Substitutions in a nanobody against a Clostridium G39P domain protein

The target is the replicative helicase inhibitor G39P N-terminal domain-containing protein from an unclassified Clostridium.

Target sequence: MNKEVFKEQMDILLIAYPNWRIKETDPTTMKVWYESLTENGFNDDNFPKVVKAYMTKECLPPTIASLIDCKKRNGLYEKKKPKLNFVYRDL

Starting nanobody, numbered sequentially along the chain: QVQLVESGGGLVQAGDSLRLSCAASGRTSSIKSMAWFRQAPGKEREFVAAIYFRSGSTYYADSVRGRFTISKDNAKNTVNLRMNSLKSEDTAIYYCAAGPFLVPFGPDEPEEYNYWGQGTQVTVSS

Predicted starting complex, target first:
Amino acid sequence: MNKEVFKEQMDILLIAYPNWRIKETDPTTMKVWYESLTENGFNDDNFPKVVKAYMTKECLPPTIASLIDCKKRNGLYEKKKPKLNFVYRDL
Amino acid sequence: QVQLVESGGGLVQAGDSLRLSCAASGRTSSIKSMAWFRQAPGKEREFVAAIYFRSGSTYYADSVRGRFTISKDNAKNTVNLRMNSLKSEDTAIYYCAAGPFLVPFGPDEPEEYNYWGQGTQVTVSS
């Protein structure tokens, strides 16, 4: 995931959840969030969509786990290249 | 656009105090953080201090922690660096920087900041 996309989306969540205690979190913690989300299939395409879906449904500030769950519940997985021999029969 | 103007630099003795100011003008609503960096002759630019406007969170390089204080004057769009107990190692050009992000991801990284001042010289003699 691009670091600028990560920072932009985290800024949106900070605005949407004003009681989120993120201001007490050091930059090392934000690096852990970035790495964990990236390793769990968040990218430039799906992370903004997950953030939007989360904000419209959830009252509590996010955790890494709740964002991963939101991605799964909304089917917002990273796009995988399909193998042509079993997916695209009519090419 | 945003313009940043540093002031308050000069020549001081070791142990003295100095206050740097950075005034922001132009499209200042896009600024969410401000920082000070410094560059000594023959050295790479290094992080000094940062402040994030929404949270009020502050960050300091280990070399200045406890001696320097960054603060924001909300009424004037001005960020100050109060430098106490100055050392000869603090001699550098001090740059003000401003960035568009609320969340502190890399407050010590120059890439965090998209606007830069021209710098002000601080010289600490023994």

Every structure and every statement about binding here comes from computation rather than experiment.

1. We begin with Phe105Leu in the binder's CDR3, where the phenylalanine lies against target residues Lys3, Phe6, Lys7, Met30, Lys31 and Tyr34. Computed binding goes up, and this mutant becomes the template for further substitutions. Leucine keeps these neighbors except Lys31, and binder Phe101 picks up target Glu8. The smaller hydrophobic side chain may settle more comfortably between the target's helices.

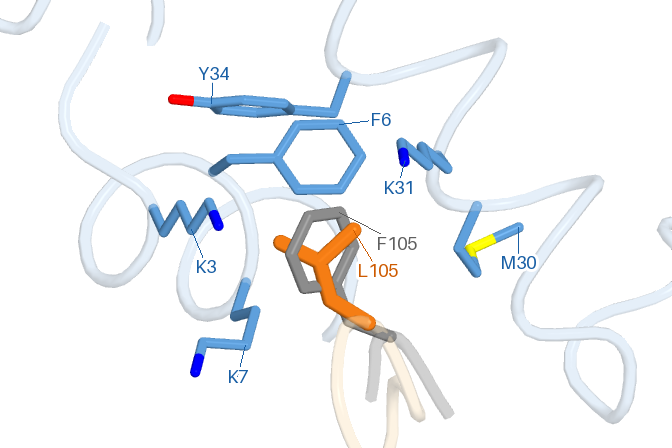
Phe105Leu, with the old side chain in gray, the new one in orange, and target Lys3, Phe6, Lys7, Met30, Lys31 and Tyr34 in blue. Throughout, dashed lines are the polar contacts of just the one model drawn; only those that persist from model to model count as bonds in the text.

2. Val103Glu changes a CDR3 residue that touches target Met10 and Met30 and hydrogen-bonds through its backbone to Asp11. The substitution is predicted to be strongly deleterious. No reliable binding position emerges, probably because burying a charge beside methionines and an aspartate is costly.

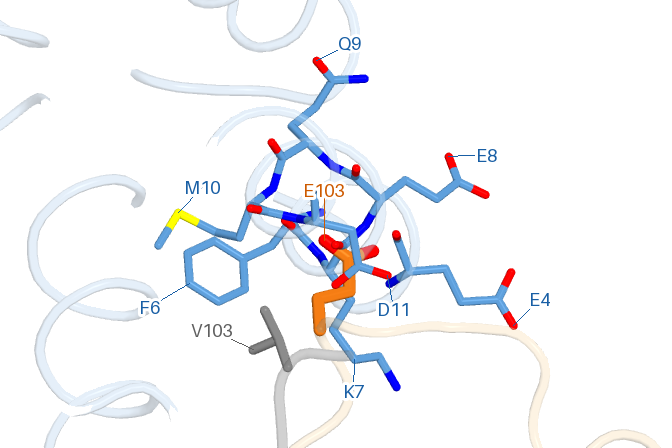
Val103Glu laid onto the template's pose, near target Lys7, Met10 and Asp11.

3. In CDR2, Ser55His replaces a serine that only grazes Glu24 and Thr25 in a target loop. The modelled interaction gets stronger, so His55 joins the template. Histidine rests against both residues and hydrogen-bonds to Glu24, apparently spanning a gap that serine leaves open.

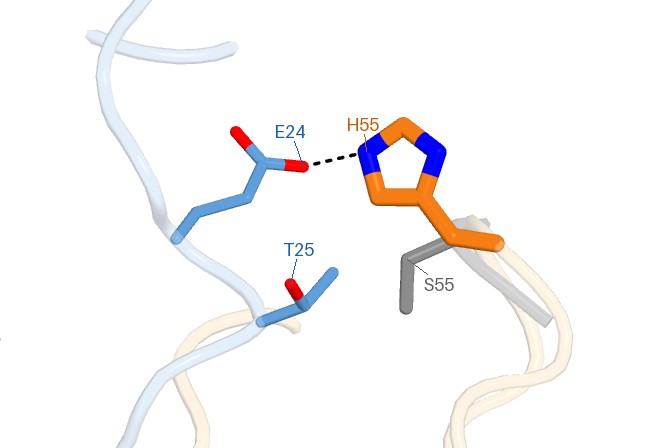
Ser55His beside target Glu24 and Thr25.

4. Tyr59Leu alters a CDR2 tyrosine that leans on target Pro27 and hydrogen-bonds to the backbone of Thr25. By the model, this mutant is far less likely to bind. Leucine still meets Pro27 but has no hydroxyl for the hydrogen bond, which suggests that hydrophobic contact alone is insufficient here.

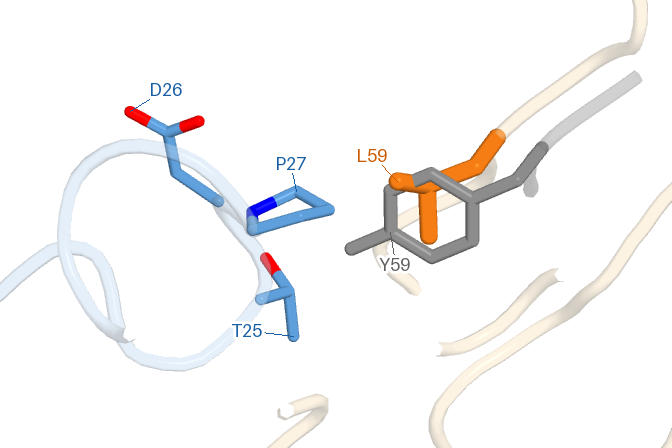
Tyr59Leu with target Thr25, Asp26 and Pro27.

5. Back in CDR3, Phe101Gln replaces a ring lying along target Glu4, Lys7 and Glu8. Computed binding drops sharply. Glutamine only brushes Glu4 and Lys7, while binder Arg54 loses its hydrogen bond to target Leu14 and binder Leu102 leaves target Ile15. A flexible amide probably supports the loop less well than a flat ring.

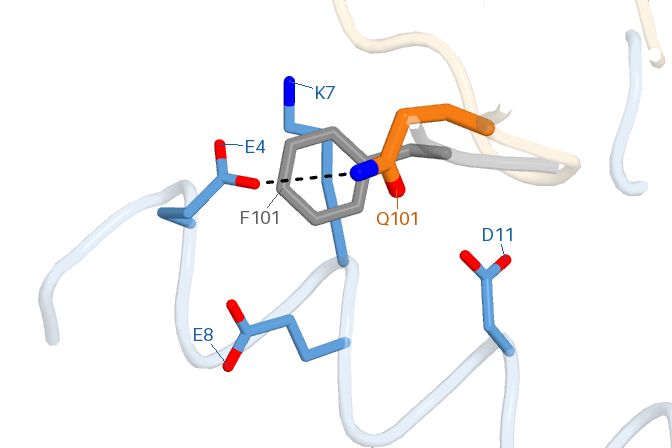
Phe101Gln facing target Glu4, Lys7, Glu8 and Asp11.

6. Arg54Met changes the CDR2 arginine that hydrogen-bonds to the backbone of target Leu14. This is computed to be unfavorable, and arginine stays. Methionine sits against Leu14 without that bond, and the nonpolar contact seems not to make up for the polar one.

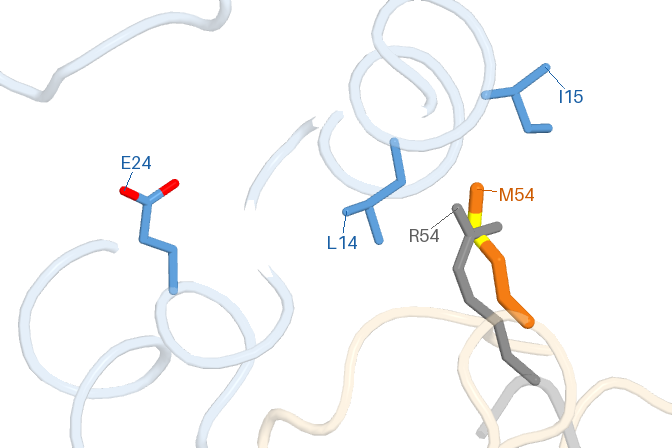
Arg54Met near target Leu14, Ile15 and Glu24.

7. Next is Pro104Ile, at a CDR3 proline touching target Glu24 and Thr25. The modelled interaction gets much weaker, and the binder cannot be placed with confidence. Proline restricts the backbone, so it may hold the loop in a shape that suits the target.

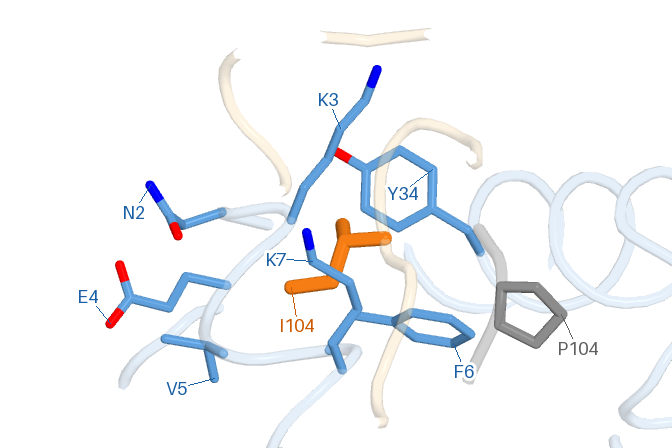
Pro104Ile laid onto the template's pose, with target Lys3, Phe6, Lys7 and Tyr34.

8. Leu105Ile swaps isomers at the CDR3 position surrounded by target Lys3, Phe6, Lys7, Met30, Lys31 and Tyr34. Computed binding falls steeply, leaving no dependable structure of the complex. Isoleucine is just as large but branches closer to the backbone, so shape probably matters in this pocket.

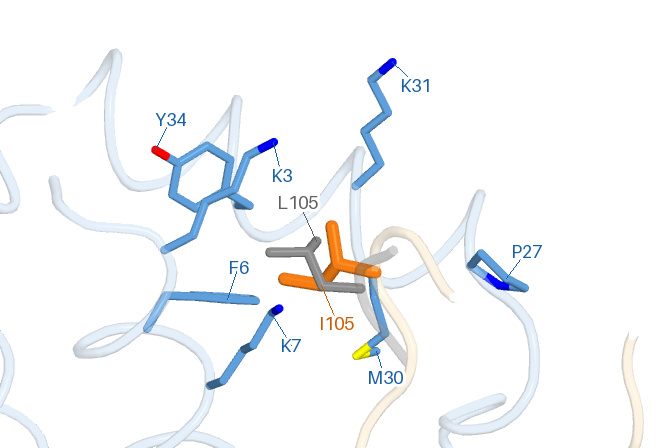
Leu105Ile among target Phe6, Lys7, Met30 and Tyr34.

9. Val103Tyr puts an aromatic ring where the binder's valine meets target Met10 and Met30. The model makes this mutant much less likely to bind and finds no convincing arrangement for it. Tyrosine is plausibly too bulky for the space that valine fills.

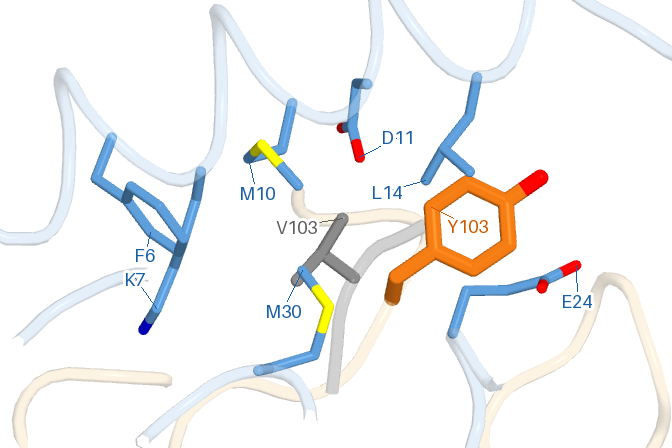
Val103Tyr with target Met10, Asp11, Leu14 and Met30.

10. Phe101Lys places a positive charge where the binder's ring contacts target Glu4, Lys7 and Glu8. It is computed to be highly unfavorable, with no trustworthy placement on the target. Although acidic residues are close by, their attraction apparently cannot replace the ring's packing, and Lys7 may repel the new charge.

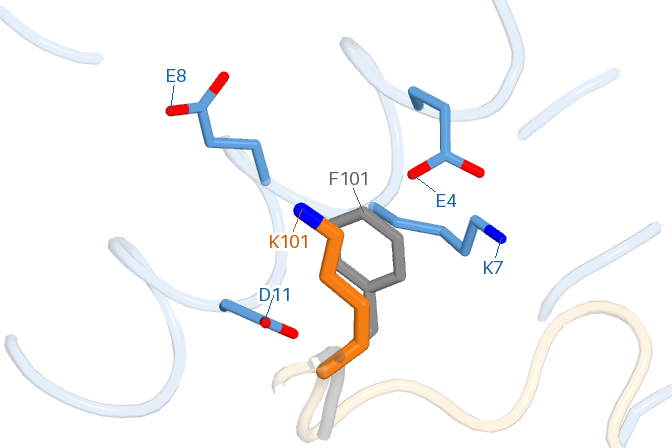
Phe101Lys alongside target Glu4, Lys7, Glu8 and Asp11.

11. With Val103Gln, a neutral amide takes the binder valine's place beside target Met10 and Met30. The predicted effect is severely deleterious, and the binding geometry is left uncertain. Charge therefore seems an incomplete explanation for the glutamate result, since extra length and polarity are common to both.

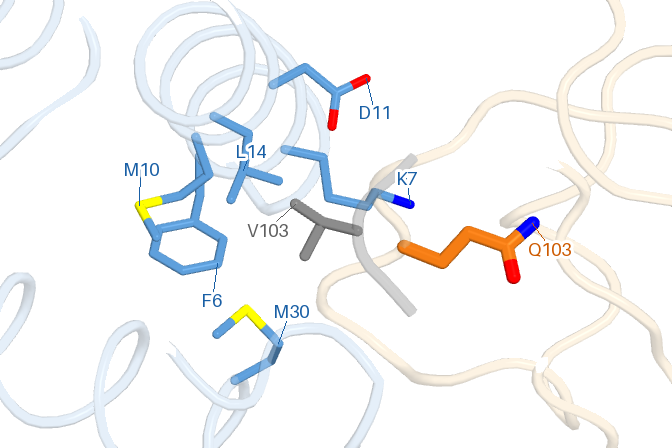
Val103Gln laid onto the template's pose, near target Met10, Asp11, Leu14 and Met30.

12. Leu105Ala shortens the binder side chain that reaches target Phe6, Met30, Tyr34 and the nearby lysines. Computed binding goes far down, and no well-defined complex results. A methyl group presumably leaves most of the pocket empty.

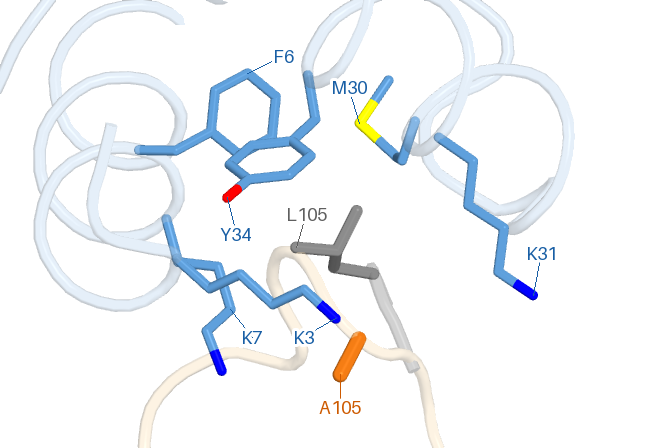
Leu105Ala laid onto the template's pose, by target Phe6, Met30 and Tyr34.

13. Leu105Asn offers the same target pocket, around Phe6, Met30 and Tyr34, a polar side chain with roughly leucine's outline. The modelled interaction weakens greatly, and the binder's position is again unresolved. The amide would likely give up water without finding good hydrogen-bond partners.

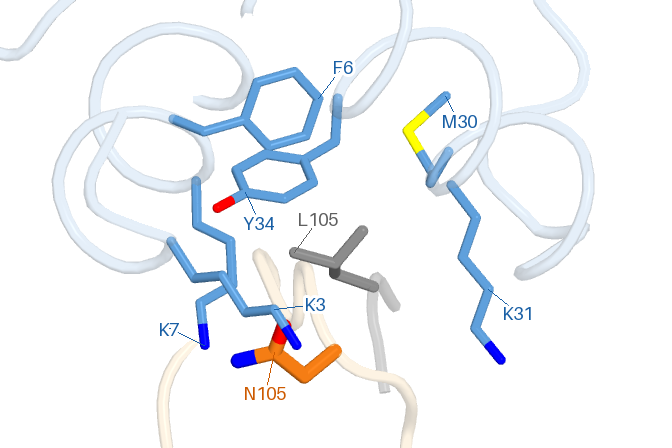
Leu105Asn laid onto the template's pose, amid target Phe6, Lys7, Met30 and Tyr34.

14. Phe101His exchanges the binder's ring over target Glu4, Lys7 and Glu8 for a smaller, polar one. The substitution is predicted to be beneficial and enters the template. Histidine stays against Lys7 and Glu8 and adds hydrogen bonds to Glu4 and Asp11. Meanwhile, binder Arg54 trades its bond to target Leu14 for contact with Glu24. A flat ring that also hydrogen-bonds seems well matched to this acidic helix face.

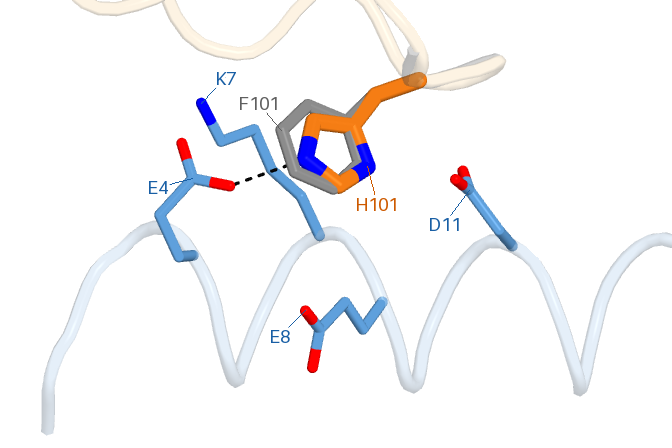
Phe101His facing target Glu4, Lys7, Glu8 and Asp11.

15. Gly106Glu adds a side chain at a CDR3 position with no consistent target contact. Computed binding declines sharply. The glutamate forms a salt bridge with target Lys3, and binder Arg54 regains its bond to target Leu14. However, Arg54 loses its packing and salt bridge with target Glu24, and binder His55 leaves target Thr25. Glycine may permit a loop shape that keeps CDR2 seated.

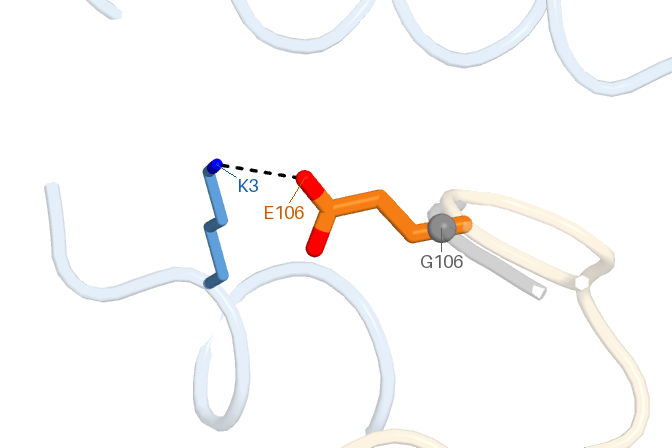
Gly106Glu next to target Lys3.

16. Leu105Ile returns, now on the template carrying His101, where leucine touches target Lys3, Phe6, Lys7, Met30 and Tyr34. It is computed to be very unfavorable. This time the complex can be modelled: isoleucine exchanges Lys3 for Lys31, and binder Val103 loses target Leu14. These small shifts hardly explain so large an effect, though branching near the backbone remains a plausible cause.

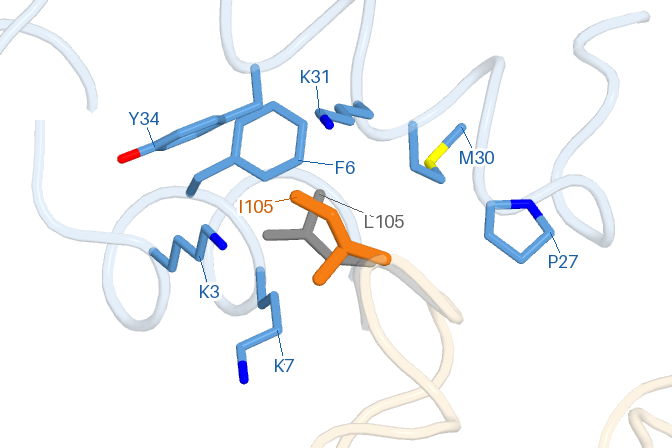
Leu105Ile with target Lys3, Phe6, Met30, Lys31 and Tyr34.

17. Pro107Asp replaces a CDR3 proline resting on target Pro27. This mutant is far less likely to bind, according to the model. Aspartate scarcely reaches Pro27, and binder Val103 loses target Met10, Leu14 and its backbone bond to Asp11. Binder His101, Leu102 and Leu105 gain contacts with target Glu4, Leu14 and Lys7, respectively, which suggests that the loop shifts at the expense of its central anchor.

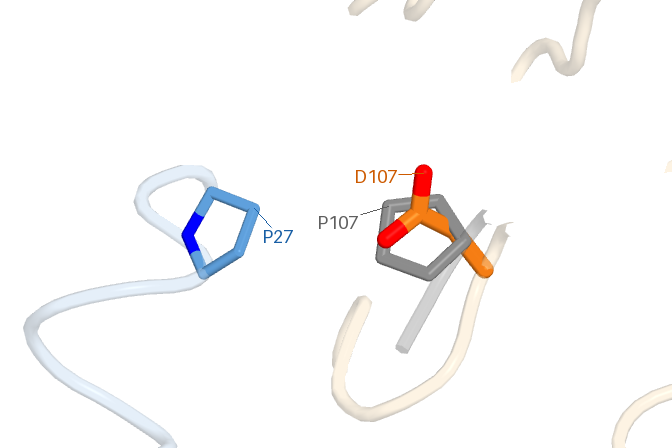
Pro107Asp beside target Pro27.

18. Val103Asn introduces a small polar residue where the binder's valine now touches target Lys7, Met10, Leu14 and Met30, with its backbone bonded to Asp11. The modelled interaction becomes far weaker, and no credible complex is found. Because asparagine is close to valine in size, lost hydrophobicity is a likely reason.

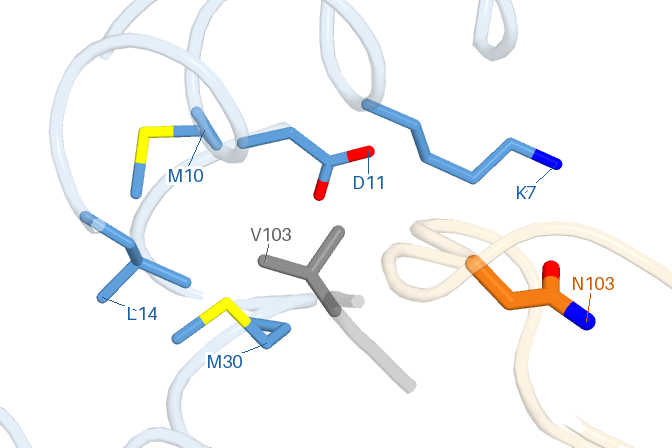
Val103Asn laid onto the template's pose, among target Lys7, Met10, Asp11, Leu14 and Met30.

19. Pro104Leu changes the binder proline that now contacts target Glu24, Thr25 and Pro27. It is predicted to be strongly deleterious, so proline stays. Leucine keeps Thr25 and Pro27 and makes a backbone-to-backbone hydrogen bond with Glu24, while binder Tyr52 and His101 also gain contacts. Yet binder Arg54 and His55 no longer pack against that target loop. As with isoleucine, losing proline's constraint may disturb the fit.

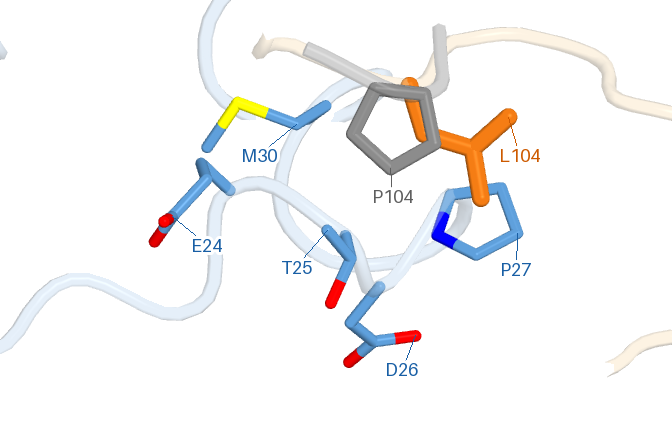
Pro104Leu near target Glu24, Thr25, Asp26, Pro27 and Met30.

The best design is mutant 14, which carries Ser55His, Phe101His and Phe105Leu. By the model, it is far more likely to bind than the starting nanobody, and its interface is predicted with confidence.

Final sequence: QVQLVESGGGLVQAGDSLRLSCAASGRTSSIKSMAWFRQAPGKEREFVAAIYFRHGSTYYADSVRGRFTISKDNAKNTVNLRMNSLKSEDTAIYYCAAGPHLVPLGPDEPEEYNYWGQGTQVTVSS

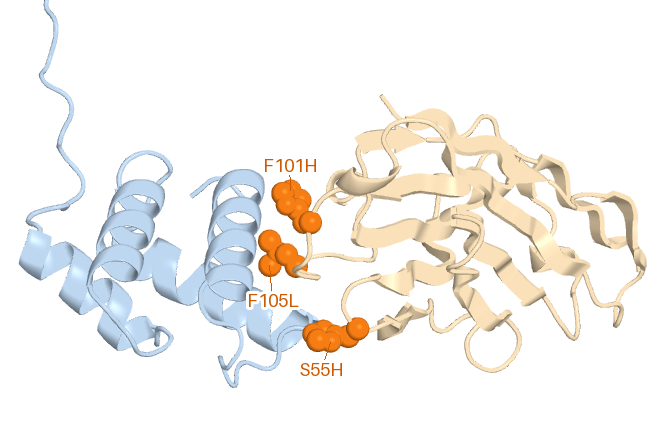
The whole final complex, with the target in pale blue, the binder in pale orange and the side chains that differ from the start as orange spheres.

For this target, the predictions favor closely fitting hydrophobic side chains in CDR3. Binder Val103 covers target Met10, Leu14 and Met30, and binder Leu105 sits among target Phe6, Met30 and Tyr34. Binder position 101 does best with a ring, preferably histidine, which hydrogen-bonds to target Glu4 and Asp11. The backbones of binder Leu102 and Val103 also engage that aspartate.

At the target loop, the predictions favor polar partners from CDR2: Arg54 and His55 for target Glu24, and Tyr59 for the backbone of target Thr25. Binder Glu109 and Glu112 form salt bridges with target Lys3 and Lys7, although no mutant tests their importance.

The predictions argue against polar or bulky residues at binder position 103, against tiny, polar or beta-branched ones at 105, and against flexible polar chains at 101. They also favor keeping Pro104, Gly106 and Pro107, which probably shape CDR3, even when a replacement offers a new hydrogen bond or salt bridge.